Editing a minibinder against a RimI-like acetylase

The target is a ribosomal protein S18 acetylase RimI-like enzyme from Pseudomonadota, and the sequence used here may be just one domain of it.

Target sequence: MNMDIRPARLSDLDALVHLDTVAAHDERRAVQIKGWIEDRFCHVIEVDGDIAAYGVLHHHFFDSGFIEMLMVGEKFRRRRLGLKLVDHFQSICECPKLFTSTNRSNEAMQSLLKEAGFRESGHIDNLDADDPEQVFFWPCKR

Starting minibinder, 66 residues: QTRPARLAELAEENPPDPDADYFLNPRSSQPESLDELLDDDGELTPYARDLLASGMYVAIERFIRQ

Backbone model:
């Protein structure tokens, strides 16, 4: 099994839109994905030539790193690809601080982030009335 | 069976999956209608399966209780 993590290319756009379960119901998502690819924030995991997952990392969160998106294709789940993307972003982040966030109710993502060494670092109310955005922080050791 | 009742049935059949590892922000991705959660055949959409597997029942329950 060949696995490779690389920057996304515009030729990946259609595959990423199909992989993303939100894109079928939110036409803005395809525009977002295209922008993330063009800005060089988007990275993909390829497994045997197929796009299996994508993630988005930028450095525009108070000049710190921020993981904006993580999506694993349905056929590639239970292989810890989400954690592999987070680990990759931790290794390439050029700032001393890396942040991300997820819904408080998203227990699976919170567990993944805690396993990756992130710690809770506050929350943001008012994005959704009953489900605060939980902020997570990873102290880059250098 | 009403669509809200169908969704409640399917939610009970699809508990959170601790190995889901796949779905993160932005918050604008929360569902706005029952059509985003159930298809024409009364089955869960891929989006709804992601929400349930993640443990995000709060995102779905308001469509059950309406």
């Amino acid at each position: 099994m060949n696995m490779d993590i690389r920057p996304a290319r515009l030729s990946d756009l259609d595959a990423l839109v199909h992989l993303d379960t939100v894109a079928a119901h939110d036409e803005r998502r395809a525009v977002q994905i295209k922008g993330w690819i063009e800005d060089r924030f988007c990275h993909v995991i390829e497994v045997d030539g197929d796009i299996a997952a994508y993630g988005v990392l930028h450095h525009h969160f108070f000049d710190s790193g921020f993981i904006e998106m993580l999506m694993v294709g349905e056929k590639f789940r239970r292989r810890r690809l989400g954690l592999k993307l987070v680990d990759h972003f931790q290794s390439i982040c050029e700032c001393p601080k890396l942040f991300t966030s997820t819904n408080r109710s998203n227990e699976a993502m919170q567990s993944l982030l805690k396993e990756a060494g992130f710690r809770e670092s506050g929350h943001i109310d008012n994005l959704d009335a009953d489900d605060p955005e939980q902020v997570f922080f990873w102290p880059c050791k250098r | 069976q009403t669509r809200p009742a169908r969704l409640a049935e399917l939610a009970e059949e699809n508990p959170p999956d601790p190995d889901a590892d796949y779905f993160l922000n932005p918050r604008s991705s929360q569902p706005e209608s029952l059509d985003e959660l159930l298809d024409d055949d009364g089955e869960l959409t891929p989006y709804a399966r992601d929400l349930l597997a993640s443990g995000m029942y709060v995102a779905i329950e308001r469509f059950i209780r309406q």

The site centres on a target strand running from Phe66 to Val72, which offers both backbone hydrogen bonds and nonpolar side chains. Around it lie the target's basic Arg77, Arg78 and Arg80, its loop bearing Thr21, Val22 and His25, the stretch from Thr100 to Leu112, and an acidic loop near Asp128.

In the starting binder, loop residues Tyr22, Phe23 and Leu24 lie along that strand, with Asp17, Asp19 and Asp21 beside the basic patch. The binder's second helix adds contacts through Pro46, Tyr47, Asp50 and Ser54. Every structure and every effect on binding described here is computed, not measured.

1. D17A/D21P/S54E comes out far behind the starting design in the prediction. Binder Asp17 forms a salt bridge with target Arg78, and binder Asp21 hydrogen-bonds to the target backbone from Arg80 to Gly82. Alanine and proline side chains can do neither job, but the variant has no reliable pose, and the helix edit at 54 may share the blame.

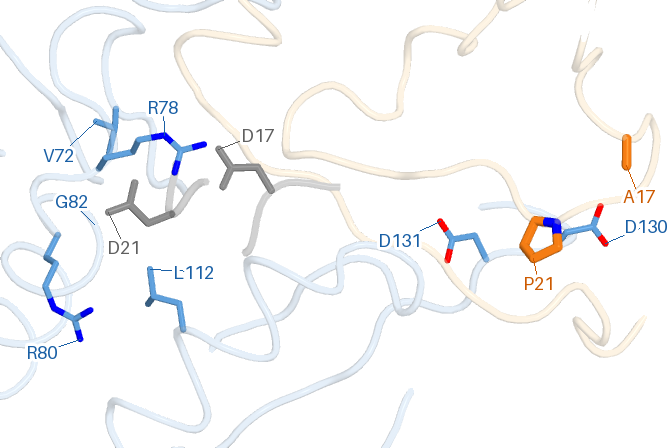
D21P and D17A overlaid on the earlier pose near target Arg78, Arg80 and Gly82, with old side chains gray, new ones orange and target residues blue. The close-ups each come from a single predicted structure, whose polar contacts are dashed; the text counts only contacts that most of the models share.

2. D17N/D50L has a large negative predicted effect. Both edits remove a charge that pairs with a target arginine, Arg78 and Arg77 respectively, and leucine cannot repeat the hydrogen bond from binder Asp50 to target Thr21. The placement is uncertain, so poorer charge matching is only an inference.

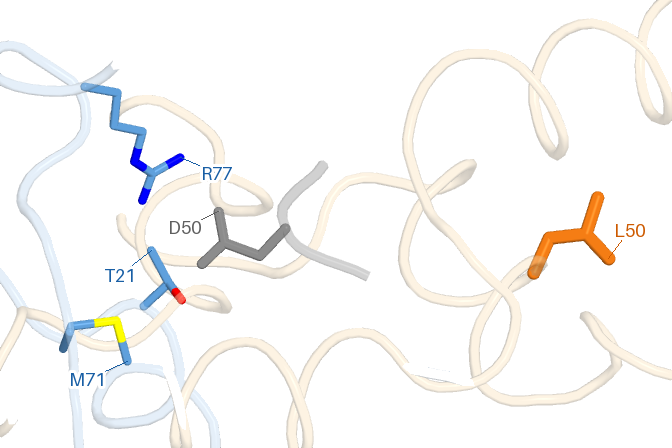
D50L overlaid on the earlier pose, with target Thr21, Met71 and Arg77.

3. L24E/R27P/Q30M comes out behind in the prediction. Binder Leu24 rests against target Leu70, Thr102 and Met109, where burying a carboxylate could be costly. Binder Arg27 has no steady partner to lose, while Gln30 touches target Asp128. No dependable pose shows what the replacements do.

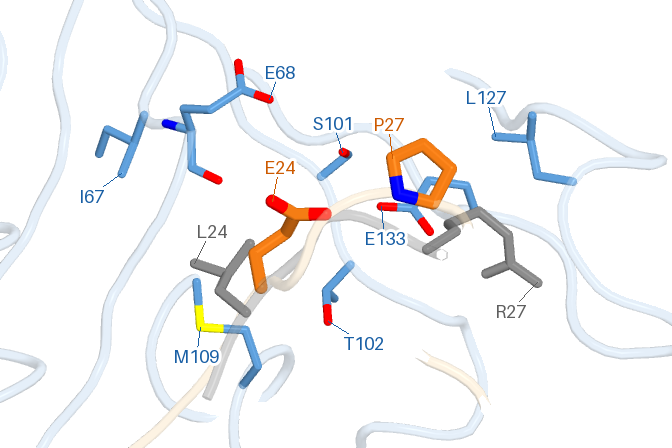
L24E and R27P beside target Glu68, Thr102, Met109 and Glu133.

4. For Y22V/T45H/V58H, the predicted effect is strongly negative. The ring of binder Tyr22 lies against target Val72 and Arg77, a span valine may be too short to cover. The histidines replace residues touching target His25 and Asp131, and the variant cannot be placed with confidence.

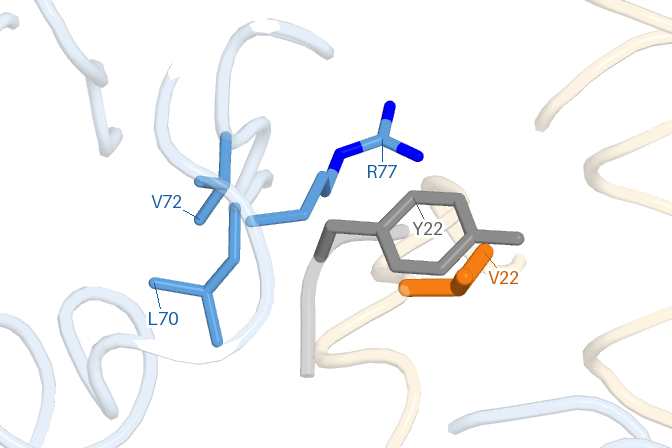
Y22V with target Leu70, Val72 and Arg77.

5. Y22D/R27I/G55Q falls far behind in the prediction. Aspartate at binder position 22 offers little surface to target Val72, and the other edits alter loop residues with little or no target contact. Losing the ring is a plausible cost, though the pose is again unresolved.

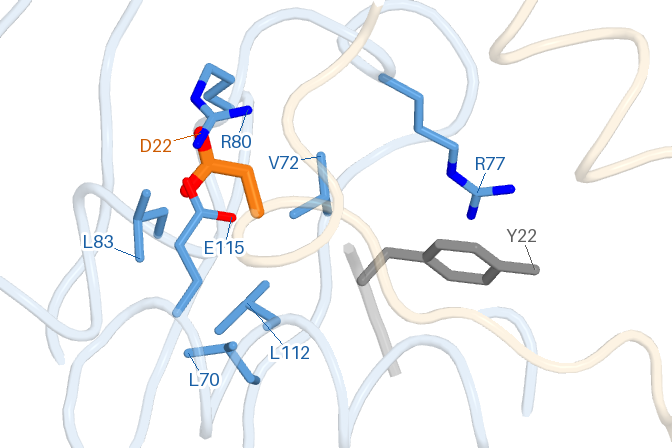
Y22D overlaid on the earlier pose near target Leu70, Val72 and Arg77.

6. Y22P/F23V/L24A comes out about level in the prediction, and the start remains the best design so far. The binder loop shifts: Pro22 meets target Ala108, Met109 and Leu112, Val23 moves to target Arg77, and Ala24 keeps only faint contact. New hydrogen bonds from binder Asp21 to the backbone of target Arg78 and Arg79 may offset the lost strand pairing.

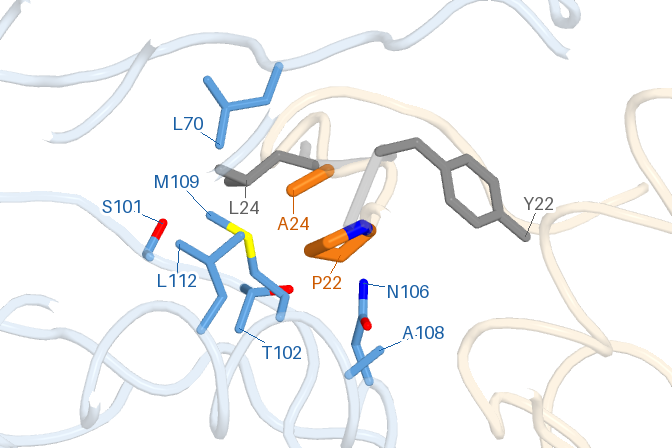
L24A and Y22P among target Leu70, Ala108, Met109 and Leu112.

7. The predicted effect of Y22M/G55N is negative. Binder Met22 turns to target Ala108 and Met109, giving up tyrosine's packing and its backbone bond with target Val72. Binder Asn55 gains a hydrogen bond to target Glu107, apparently too little to compensate.

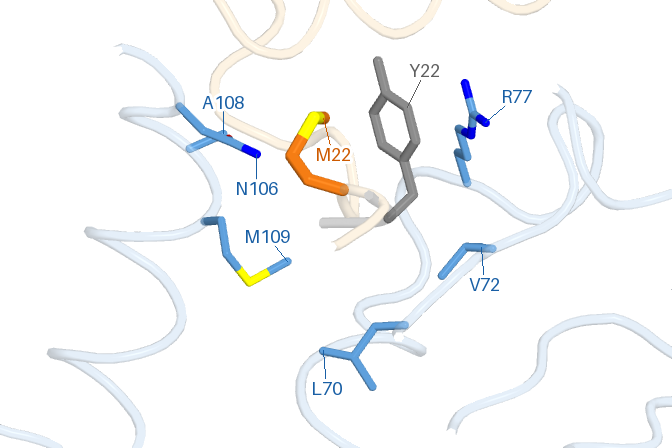
Y22M with target Val72, Arg77, Ala108 and Met109.

8. R27N/V58S ends up behind in the prediction. Binder Asn27 only brushes target Gln32, while Ser58, in the binder's third helix, loses most of valine's contact with target Asp131. That thinner packing may explain the result.

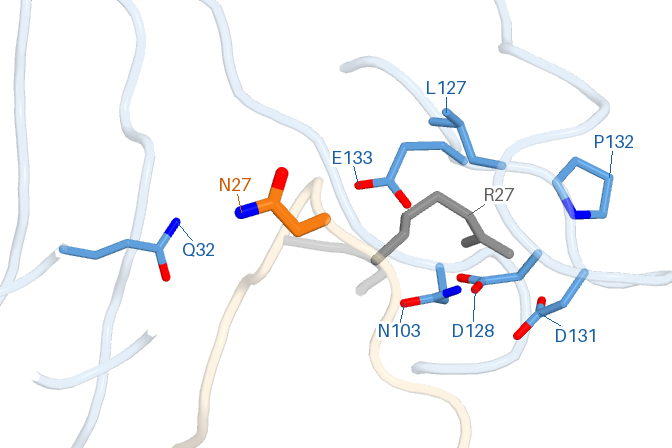
R27N near target Gln32, Leu127 and Glu133.

9. With D17E/D21Y/S54Y, the predicted effect is large and negative. Binder position 17 keeps its charge, but bulky rings replace small residues that sit close to the target backbone, Asp21 near target Gly82 and Ser54 near target Ala108. Crowding is possible, although no trustworthy pose confirms it.

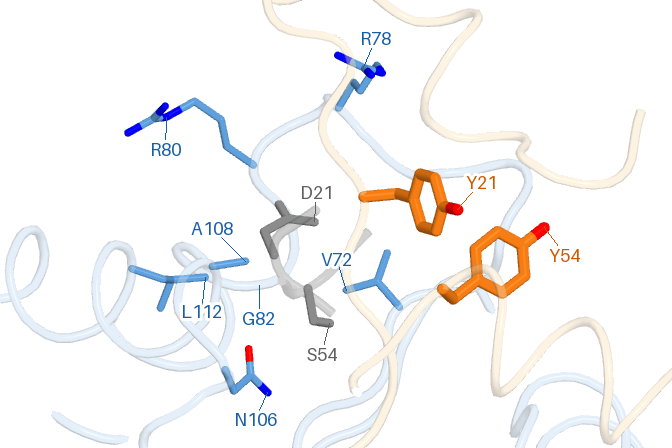
D21Y and S54Y overlaid on the earlier pose, with target Arg80, Gly82 and Ala108.

10. P26V/S54L comes out behind in the prediction. Binder Val26 loses proline's contact with target Met69, and Leu54 trades backbone bonds with target Glu107 and Ala108 for packing against Asn106. Binder Tyr22 and Phe23 also lose backbone hydrogen bonds, suggesting that the disturbance spreads along the loop.

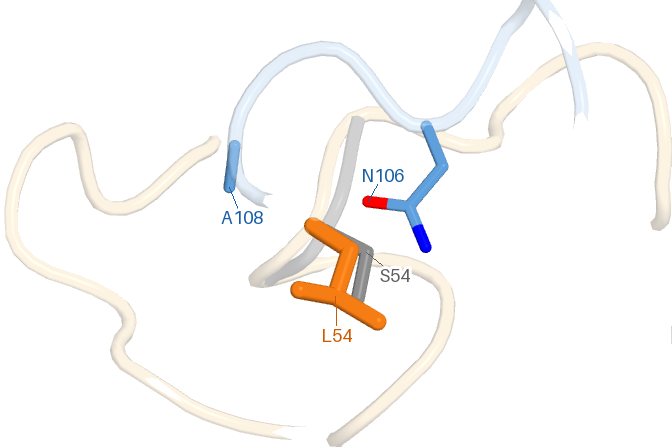
S54L beside target Asn106 and Ala108.

11. P4A/F23L/Q30R has a negative predicted effect. Binder Leu23 keeps the backbone bond to target Asn106 but not the ring's packing against target Val22 and Met71, and binder Tyr22 loses its bond to target Val72. Binder Arg30 only grazes the acidic loop, and position 4 makes no steady contact before or after.

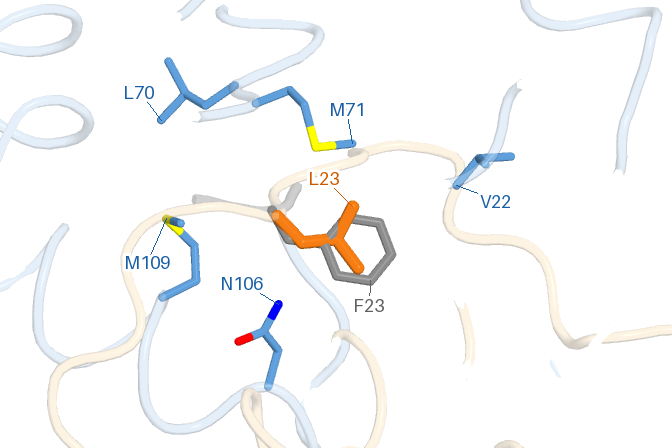
F23L with target Val22, Met71 and Asn106.

12. D19W/P26R/T45L lands far behind in the prediction. The edits remove a salt bridge to target Arg78, replace a rigid proline beside target Met69 with a long cation, and alter a contact with target His25. Without a credible pose, these possible costs cannot be separated.

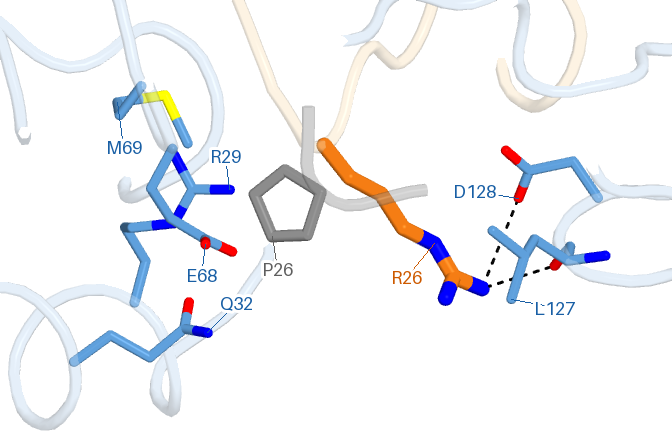
P26R near target Arg29, Gln32, Glu68 and Met69.

13. For Y22M/L24H/G55H, the predicted effect is negative. Binder His24 preserves leucine's contacts and adds a hydrogen bond to the backbone of target Ser101, while His55 meets target Glu107. Binder Met22, however, again loses the pairing with target Val72, which may outweigh those gains.

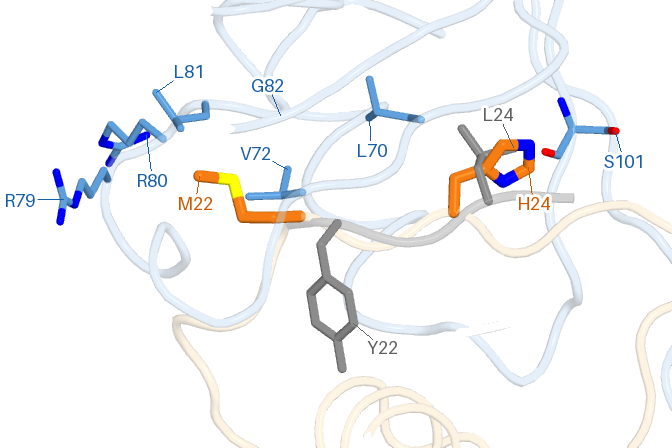
L24H and Y22M with target Leu70, Val72 and Ser101.

14. A20I/F23L/D50T comes out behind the starting design in the prediction. Binder Ile20 reaches target Arg77, but Thr50 holds that arginine by a hydrogen bond instead of a salt bridge and lets go of target Thr21. Binder Leu23 moves to target Leu70 and Met109, and both its neighbours lose their backbone bonds to the strand, suggesting a slipped loop.

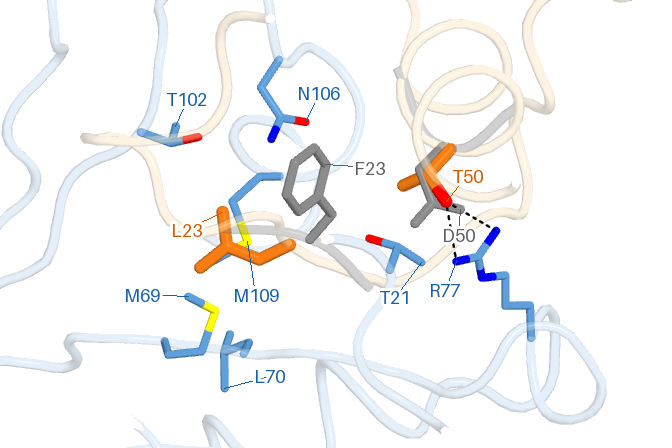
F23L and D50T with target Thr21, Leu70, Arg77 and Met109.

15. L24K/R27P comes out ahead in the prediction and becomes the best design so far. Binder Lys24 retains the backbone pairing with target Leu70 and the packing against Leu70 and Met109, and adds hydrogen bonds to the backbone of target Glu68 and Ser101. Lysine plausibly suits this spot because its nonpolar stem ends in a donor for carbonyl oxygens. Binder Pro27 settles against target Phe66 and Glu133, while binder Asn25 and Ser28 gain bonds to target Arg29 and Leu127. Step 3 also contains R27P, so the proline does not ensure a gain, and neither edit is tested alone.

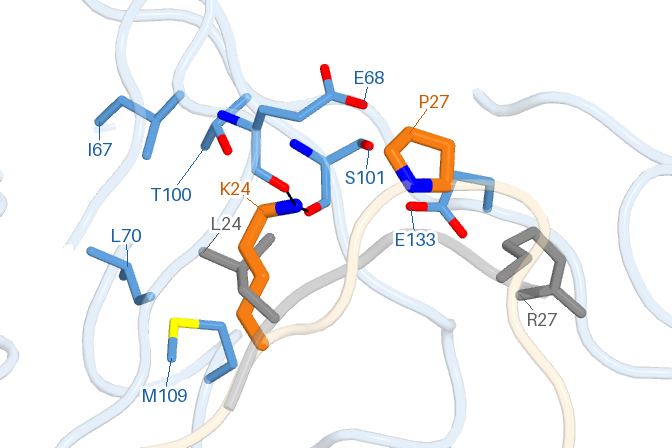
L24K and R27P with target Glu68, Leu70, Ser101 and Glu133.

16. F23W/S28R/S54N has a strongly negative predicted effect against the new best design so far. Binder Trp23 adds a hydrogen bond to target Thr21, and Asn54 pairs with the backbone of target Glu107 and Ala108. However, binder Arg28 loses serine's hold on target Leu127 and approaches the target's own Arg28, while binder Pro27 leaves target Phe66. Repulsion and lost packing may outweigh the added bonds.

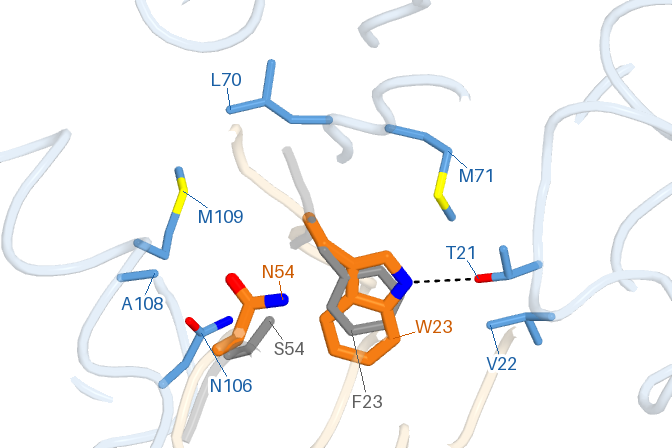
F23W and S54N with target Thr21, Met71, Asn106 and Ala108.

17. The predicted effect of Y22W/E36V/M56Q is positive, and all three edits carry forward. Binder Trp22 keeps tyrosine's contacts and extends its larger ring to target Arg78. Binder Val36 rests against target His25 and removes a negative charge near target Asp26, while Gln56 loses contact with target Asn103. Binder Asp21 gains a salt bridge to target Arg80 as Asp19 loses its own. Broader packing and less repulsion could both contribute.

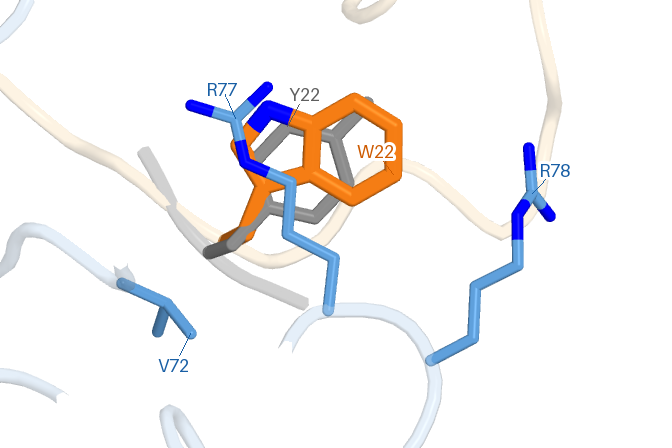
Y22W with target Val72, Arg77 and Arg78.

18. W22Y/Y47F/Q56M falls behind the best design so far in the prediction. Binder Tyr22 no longer reaches target Arg78, and the salt bridge to target Arg80 disappears, though Met56 regains target Asn103. Binder Phe47 touches target Thr21 and Val22 but loses a backbone bond to the former. The result fits a preference for tryptophan at 22 without isolating it.

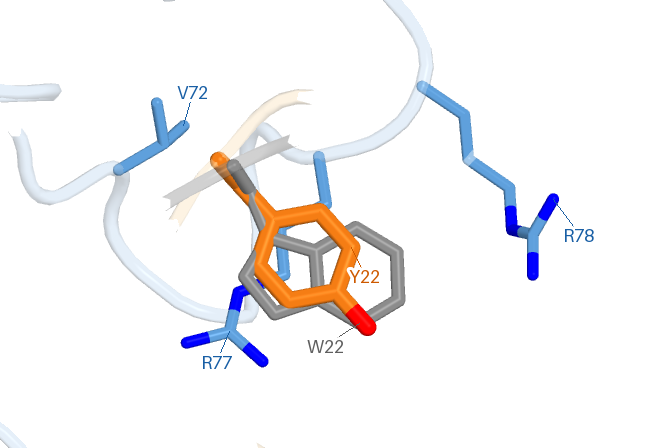
W22Y with target Val72, Arg77 and Arg78.

19. E12A/S28G/Q30R comes out ahead in the prediction, and its edits are kept. Position 12, in the binder's first helix, has no steady target contact, while Gly28 and Arg30 give up hydrogen bonds to the target loop from Leu127 to Ala129 and merely skim it. The contacts do not explain this gain.

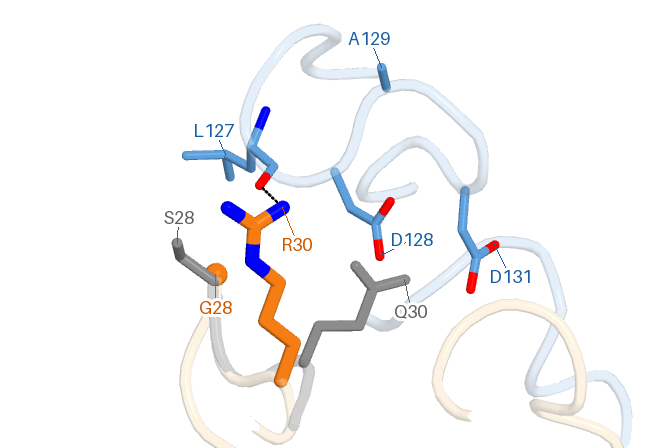
Q30R and S28G beside target Leu127, Asp128, Ala129 and Asp131.

The design from step 19 is the best overall and comes out far ahead of the start in the prediction, with a confidently modelled interface. It carries E12A/Y22W/L24K/R27P/S28G/Q30R/E36V/M56Q.

Final sequence: QTRPARLAELAAENPPDPDADWFKNPPGSRPESLDVLLDDDGELTPYARDLLASGQYVAIERFIRQ

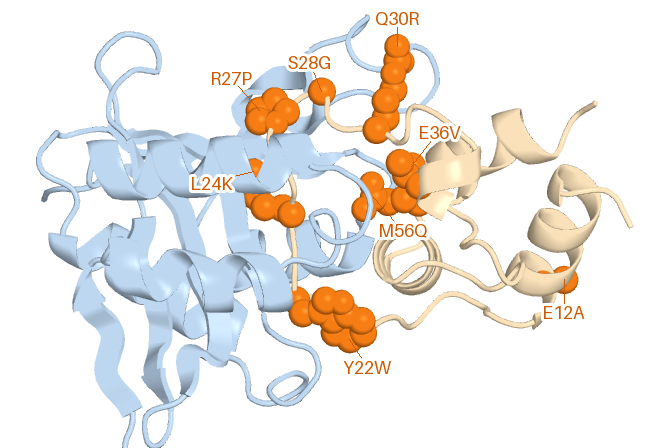
The whole final complex, with the target pale blue, the binder pale orange and the side chains that differ from the start as orange spheres.

The predictions favor a binder loop whose backbone pairs with target Val72 and Leu70 through positions 22 and 24. The preferred side chains are a large aromatic at 22 against target Val72 and Arg77, phenylalanine at 23 against target Met71, and lysine at 24, reaching the backbone of target Ile67, Glu68 and Ser101. Prolines at 26 and 27 add packing against target Met69 and Phe66. Around this core, the favored design keeps aspartates at 17 and 50 for target Arg78 and Arg77, and places an uncharged valine at 36 beside target His25.

The predictions disfavor variants that strip those aspartates, put an acid at 22 or 24, use methionine at 22 or leucine at 23, replace binder Asp21 or Pro26, enlarge binder Ser54, or bring like charges together. Because every step combines edits, each of these preferences is an inference from groups of changes.